The target is an RNase H type-1 domain-containing protein from Bacteria, and the sequence shown may be one domain of it: MRVYSDGAARGNRGPAGAEAVLMNAEGAVVARLGKFLGHQTNNYAEYMGLLIGLQHAKSLGAREVEVFADSELLIRQLGGKYQVKSPTLKPLFQEAQKLLATFGKVKLAHVPRAQNAEADEMSNRAIDERMQPASGRRAPRPPA
The binder is a nanobody (VHH), which starts as: EVQLVESGGGLVQAGGSLRLSCVASGIISLVNQLAWYRQPPGNERDWVATIIIGVTQYADSVKGRFTVSRDNAKNTLYLQMNSLEPEDTATYYCWDDDRRIWGQGTLVTVSS

Co-folded model of the target and the binder:
Amino acid sequence: MRVYSDGAARGNRGPAGAEAVLMNAEGAVVARLGKFLGHQTNNYAEYMGLLIGLQHAKSLGAREVEVFADSELLIRQLGGKYQVKSPTLKPLFQEAQKLLATFGKVKLAHVPRAQNAEADEMSNRAIDERMQPASGRRAPRPPA
Amino acid sequence: EVQLVESGGGLVQAGGSLRLSCVASGIISLVNQLAWYRQPPGNERDWVATIIIGVTQYADSVKGRFTVSRDNAKNTLYLQMNSLEPEDTATYYCWDDDRRIWGQGTLVTVSS
């Protein structure tokens, strides 16, 4: 199972969203997840994108995962190269480690934004032909 | 098809505690974003807390006093409310963000 995760926040603590696209070995999109996070940092949103992607991959019965993320910090932290000191990020990091440990084989890769966008475009085309994208746009927003 | 049913509301004195439950009639996934909202008398619904997987967020007004949790085996969302204040008086609603459904609500009244 290939997991493409992303997260974005507007400004330093603006509105934030997380996204994950799951692909099977044949390159077909099997899931597209999106969540509105309220006001959060970019790093929080990036971690949440990973978490929703990994949890859903586990729910689909994936035993092996290859994770592609546009956050070099996230990849280095989960790879054990950087310590997570942020009290806000530490719970997300710990959840991600628990999830990763449940898979038989894990690969973590940093990808440039352009390559992550290409996978997202392929997902949109496949979805437009057969499926609707997952979205949280109509959810009530948390207070700021 | 899934329905959400809240319970555990009631009358409690300030400083007291209550635990609310929200039982879903169907299976809820860990990636479902679940939340508690509350509607004080004469006001709009305000966000209280959100949980997705094991990650939680809280409105500033309830941080340190309220805890959201879930038991996926029971399809149940919880809200533990401690150190209750009269300003916490409201009808509390469960929300499933992915299915976009509300529960019917449970009334909490905090007396001074």

Numbering is sequential along each chain as shown. RNase H enzymes are known for cutting the RNA strand of RNA–DNA hybrids. In the starting model, the nanobody sits on a mostly greasy patch of target helix (Met48, Leu51, Ile52, Gln55, His56 and Leu92), flanked by strand residues Lys35 and Phe36 and by Pro140 in a loop. Binder CDR2 supplies Ile52, Ile53 and Val55 to the helices. Binder CDR1 reaches Gln55 and Ile52 and makes hydrogen bonds along the strand. Binder Asp98 forms a salt bridge with target Lys35, while Tyr37, Trp95 and Trp102 rest against target Pro140. Structures and rankings alike come from computation, not from the bench.

The first candidate carries Asn32Leu, Gln33Glu and Val55Ile, and its predicted affinity is flat against the parent. Asn32 hardly meets target Lys35; Leu32 lies against Lys35 and Ile52. Gln33 gives up its side-chain hydrogen bond to the backbone of target Phe36, and Glu33 pairs with Lys35 instead. At position 55, contact moves from Met48 and Leu92 to Leu92 and Glu95. The binder also shifts, and Val31 loses its backbone hydrogen bond to Lys35. Gains and losses may roughly cancel. The parent stays as it was.

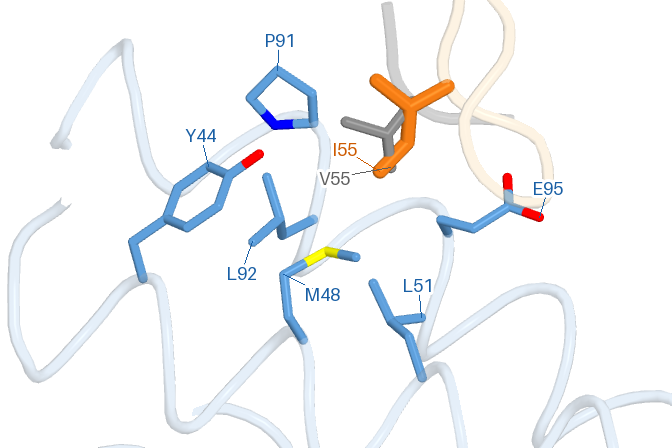
Val55Ile in close-up, with the old side chain gray, the new one orange and target residues Met48, Leu51, Leu92 and Glu95 among those in blue. Here and below, any dashes link polar atoms that lie close in one sampled model; the discussion ignores those that don't recur across predictions.

If we introduce Gln33Glu and Val55Ile without the leucine, what we expect to see is looser binding than the parent's. Glu33 forms salt bridges with target Lys35 and Arg141, and Ile55 touches Pro91, Leu92 and Glu95, but the Phe36 and Val31 hydrogen bonds are gone and Ile55 no longer reaches Met48. New charge pairs apparently don't repay those losses. The only difference from the previous candidate is residue 32, so Leu32 seems to help in this setting. The parent is kept.

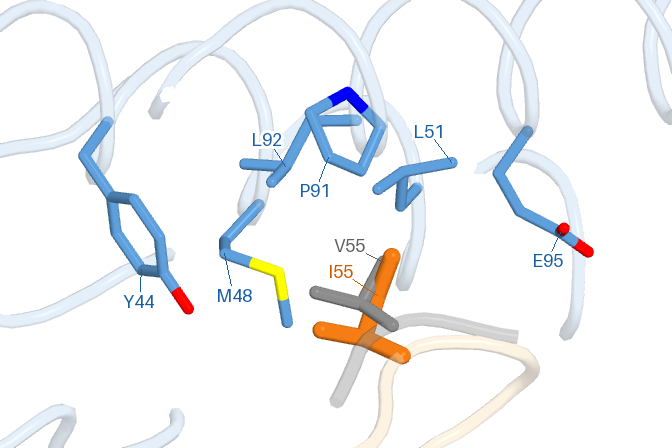
Val55Ile in the two-edit candidate, drawn with target residues Met48, Pro91, Leu92 and Glu95 among others.

In the Leu30Pro, Ile52His, Thr56Pro variant, predicted recognition of the target is much poorer, and the model finds no placement it trusts. In the parent, Leu30 covers target Gln55 and Ile52 nestles among Lys35, Met48 and Ile52, whereas Thr56 has no lasting contact. Putting a more polar histidine in that greasy spot is a plausible cause, but three edits came together and none can be singled out. The parent stands.

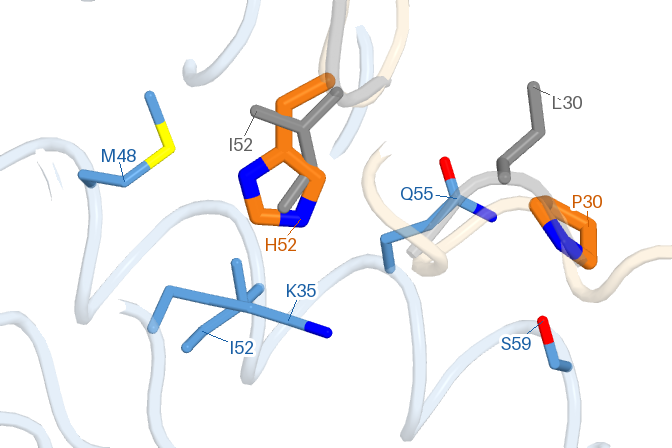
Ile52His and Leu30Pro laid onto the parent's pose, near target residues Lys35, Met48, Ile52 and Gln55.

Summary for Leu30Ser with Ile53Val: a neutral change, as predicted. Ser30 still lies on target Gln55, and Val53 keeps the same three neighbors as Ile53, namely Leu51, Ile52 and Gln55. Valine is a slightly smaller greasy side chain, so an even result is unsurprising. Neither edit is carried forward.

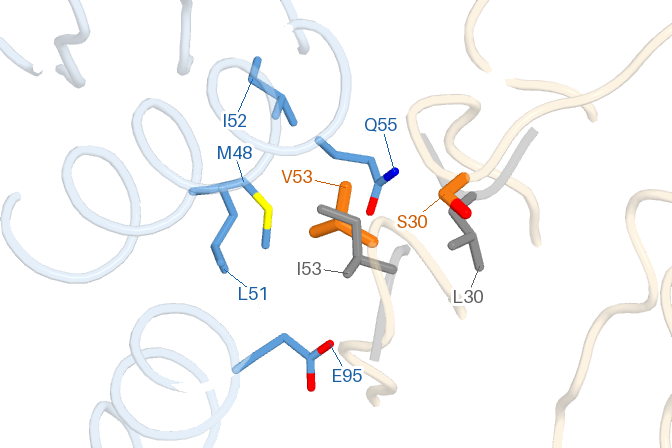
Ile53Val and Leu30Ser beside target residues Leu51, Ile52 and Gln55.

The next candidate pairs Leu30Ser with Asn32Leu, and its predicted affinity drops far below the parent's. No reliable pose comes out, so there are no new contacts to read. Before the edits, Leu30 covers target Gln55 and Asn32 just grazes Lys35. Leu30Ser was tolerated alongside Ile53Val, and Asn32Leu alongside two other edits, so the trouble may lie in the combination; the contacts don't explain it. The parent is unchanged.

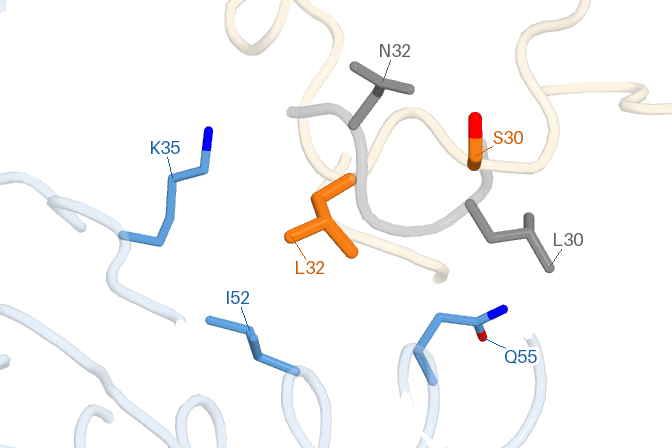
Asn32Leu and Leu30Ser near target residues Lys35, Ile52 and Gln55.

If we introduce Asn32Leu and Ile53Val, what we expect to see is tighter binding. Leu32 now fills a spot among target Leu33, Lys35, Ile52 and Gln55, where Asn32 did little. Val53 keeps Leu51, Ile52 and Gln55 and adds Glu95. The pose shifts: binder Asp97 gains a salt bridge with Lys35, while the hydrogen bonds from Val31 and Gln33 are lost. Greasy contact from Leu32 probably contributes, though the two edits share the credit. Both are carried forward, and this candidate is the new parent.

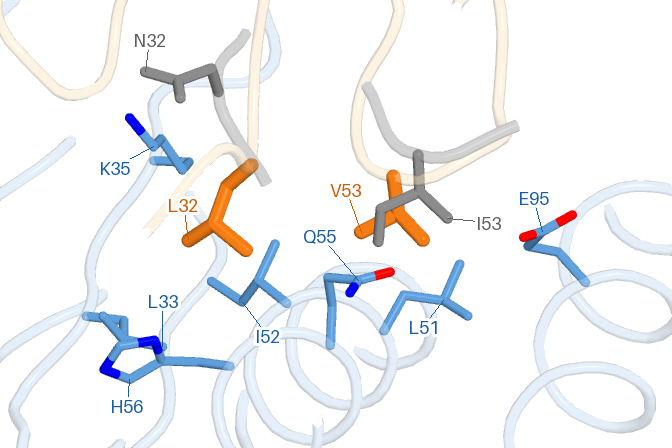
Ile53Val and Asn32Leu among target residues Leu33, Lys35, Leu51, Ile52, Gln55 and Glu95.

In the Ile52Met, Trp95Glu variant, recognition of the target is predicted to be much poorer, with no dependable pose. In the parent, Ile52 rests on target Met48 and Trp95 on Ala139. Glutamate replaces a broad aromatic surface with a charge, which could cost that loop contact; methionine stays greasy, so its share is unclear. The parent is retained.

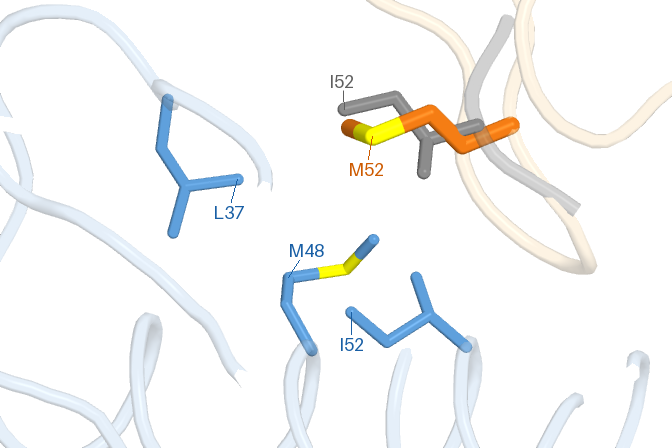
Ile52Met laid onto the parent's pose, with target residues Leu37, Met48 and Ile52.

Summary for Leu32Asp, Ile52Leu and Gly54Ala: a severe setback, by prediction. The model can't settle the binder on the target. Leu32 had been lying against Leu33, Lys35, Ile52 and Gln55, Ile52 against Met48, and Gly54 just brushing Glu95. Aspartate would put a charge among largely greasy neighbors, a likely penalty even with Lys35 close by, but the other two edits can't be cleared. None is kept.

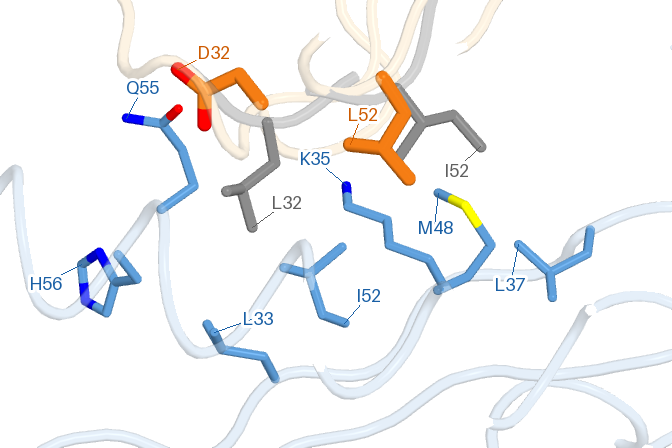
Leu32Asp and Ile52Leu laid onto the parent's pose, near target residues Leu33, Lys35, Met48, Ile52 and Gln55.

The next candidate combines Leu30Ser with Arg100Tyr, and its predicted affinity is up. Leu30 had rested on target His56; Ser30 only grazes Ser59. Arg100 had sat near target Arg130 and Arg138, all positively charged, and Tyr100 makes no lasting contact. Binder Gln57 gains a hydrogen bond to Tyr44. Relief of that repulsion is a reasonable explanation, though Leu30Ser came with it. Both edits join the parent.

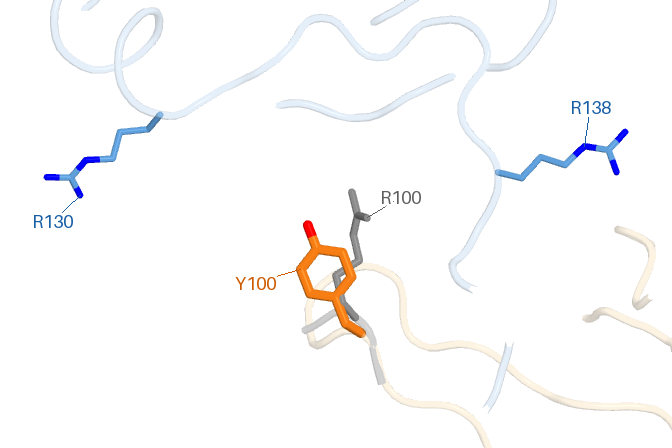
Arg100Tyr near target residues Arg130 and Arg138.

If we introduce Gly54Arg and Val55Phe, what we expect to see is far looser binding, again without a credible pose. Gly54 had been skimming target Glu95, and Val55 had been in contact with Met48, Leu92 and Glu95. Both replacements are much bulkier, so crowding is a fair guess, even though arginine's charge might have suited Glu95. The parent remains.

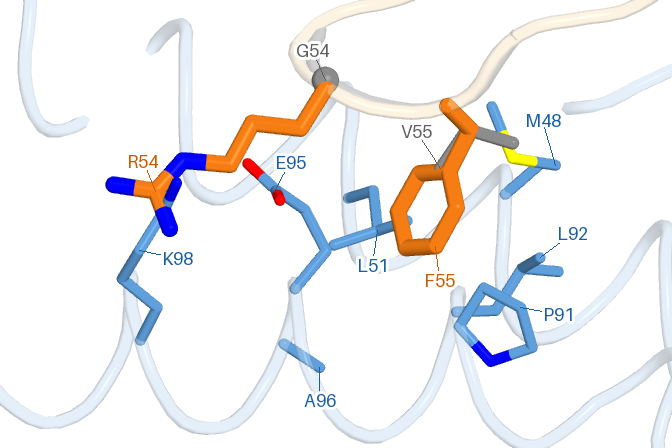
Val55Phe and Gly54Arg laid onto the parent's pose, with target residues Met48, Leu92 and Glu95 among those drawn.

In the Ser30Thr, Ile52Val, Val55His variant, predicted recognition of the target is much poorer, and the complex isn't modelled with confidence. Ser30 had little to lose, Ile52 had target Met48, and Val55 had Met48, Leu92 and Glu95. Histidine is more polar than valine and may suit the two greasy neighbors less well. Ile52Val is a mild change, and nothing here shows whether it matters. The parent holds.

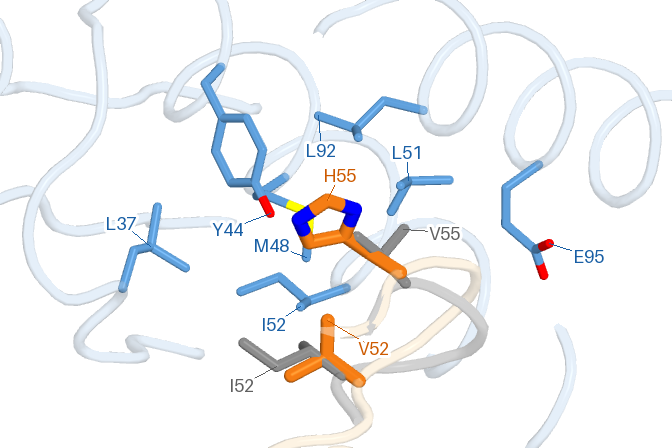
Val55His and Ile52Val laid onto the parent's pose, near target residues Met48, Leu51, Leu92 and Glu95.

Summary for Leu32Val with Val55Tyr: a large setback, as computed. No trustworthy pose emerges. The parent's Leu32 touches target Leu33, Lys35, Ile52 and Gln55, and its Val55 touches Met48, Leu92 and Glu95. Tyrosine is far larger than valine and may not fit, while Val32 would cover less surface than leucine; the two effects can't be separated. Neither edit is adopted.

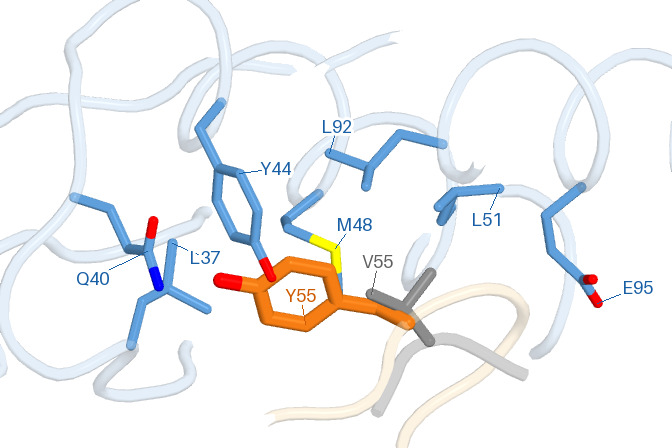
Val55Tyr laid onto the parent's pose, with target residues Tyr44, Met48, Leu92 and Glu95 among those drawn.

The next candidate brings Gln33Glu, Val55Ile and Thr56Pro, and its predicted affinity is up. Glu33 keeps the contact with target Lys35 and adds a salt bridge to it. Ile55 holds Met48, Leu92 and Glu95 and gains Leu51. Pro56, like Thr56, merely grazes Tyr44. Elsewhere, binder Trp47 now lies on Arg137, and Gln57 hydrogen-bonds to it. Opposite charges at Glu33 and Lys35 and a larger greasy side chain at 55 fit the gain, but the first two edits did worse together in the original parent, so the background or Pro56 must matter. All three are carried into a new parent.

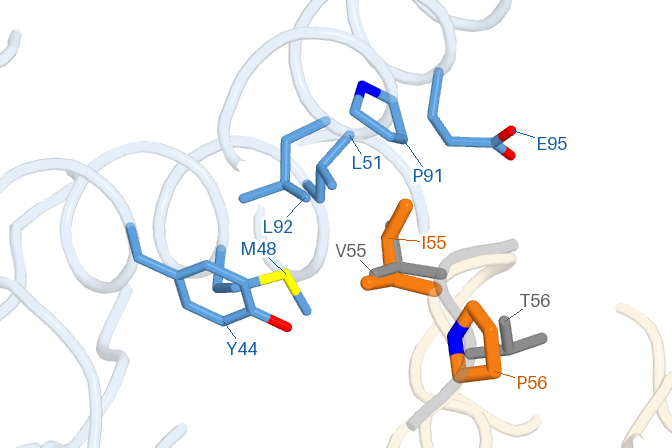
Val55Ile and Thr56Pro near target residues Tyr44, Met48, Leu51, Leu92 and Glu95.

If we introduce Trp95Asn and Asp97Glu, what we expect to see is looser binding. Trp95 had rested on target Pro140; Asn95 has no lasting contact. Asp97 had salt bridges with Lys35 and Arg130, whereas Glu97 only skims Lys35 and Arg138. Contacts from Tyr37, Trp47 and Gln57 to the target's loop also vanish. Losing the aromatic surface and the charge pairs together probably explains the drop. The parent is kept.

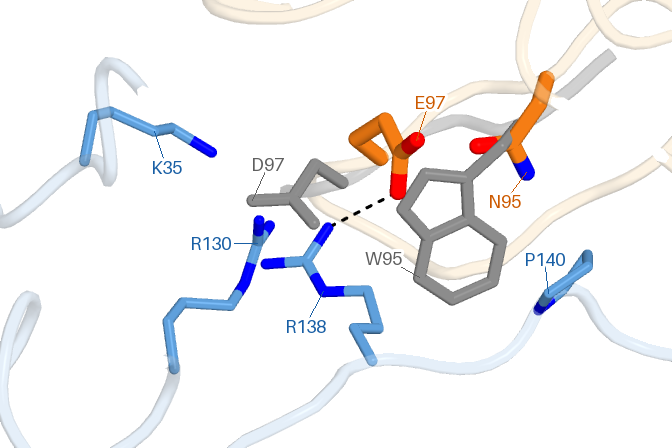
Asp97Glu and Trp95Asn near target residues Lys35, Arg130, Arg138 and Pro140.

In the Leu32Ile, Ile52Arg, Val53Lys variant, recognition of the target is predicted to be much poorer, with no pose to rely on. Leu32 had its four neighbors, Ile52 had target Met48, and Val53 had Leu51, Ile52, Gln55 and Glu95. Two positive charges placed against this greasy helix surface are a likely problem, though Leu32Ile can't be excluded. The parent is unchanged.

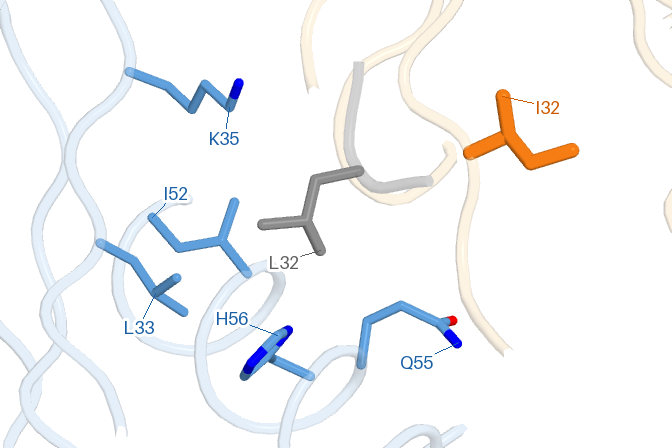
Leu32Ile laid onto the parent's pose, near target residues Leu33, Lys35, Ile52 and Gln55.

The best design overall is therefore the candidate that added Gln33Glu, Val55Ile and Thr56Pro, on top of Asn32Leu, Ile53Val, Leu30Ser and Arg100Tyr. It is predicted to bind far better than the starting nanobody, with a confidently modelled interface: EVQLVESGGGLVQAGGSLRLSCVASGIISSVLELAWYRQPPGNERDWVATIIVGIPQYADSVKGRFTVSRDNAKNTLYLQMNSLEPEDTATYYCWDDDRYIWGQGTLVTVSS

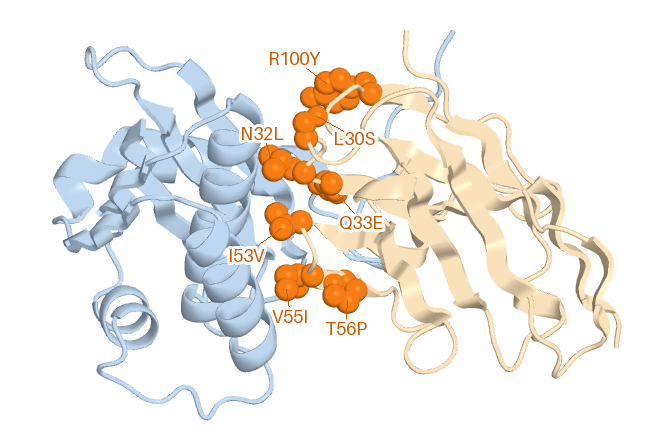
The whole complex, with the target pale blue, the binder pale orange and the side chains that differ from the start shown as orange spheres.

What the predictions favor is a greasy core on the target's helices, ringed by acidic side chains facing its basic residues. In the core, binder position 32 does best as leucine, against Leu33, Lys35, Ile52 and Gln55. Position 53 suits valine, and position 55 suits valine or isoleucine, depending on the background. Ile52 is best left alone: histidine, methionine, leucine, valine and arginine all appeared in failed candidates, always with other edits. Around the core, Glu33, Asp97 and Asp98 answer target Lys35, and Asp97 also answers Arg130. Trp95, Tyr37 and Trp102 cover the loop around Pro140, while Trp47 and Gln57 engage Arg137.

The predictions disfavor phenylalanine, tyrosine or histidine at 55, charge at 32 or 53, and loss of the tryptophan at 95, though each was tested only in company. They also give reason to avoid positive charge near Arg130 and Arg138, and to leave Gly54 as it is. Finally, background counts: Leu30Ser with Asn32Leu fails in the starting design, yet both sit in the best one.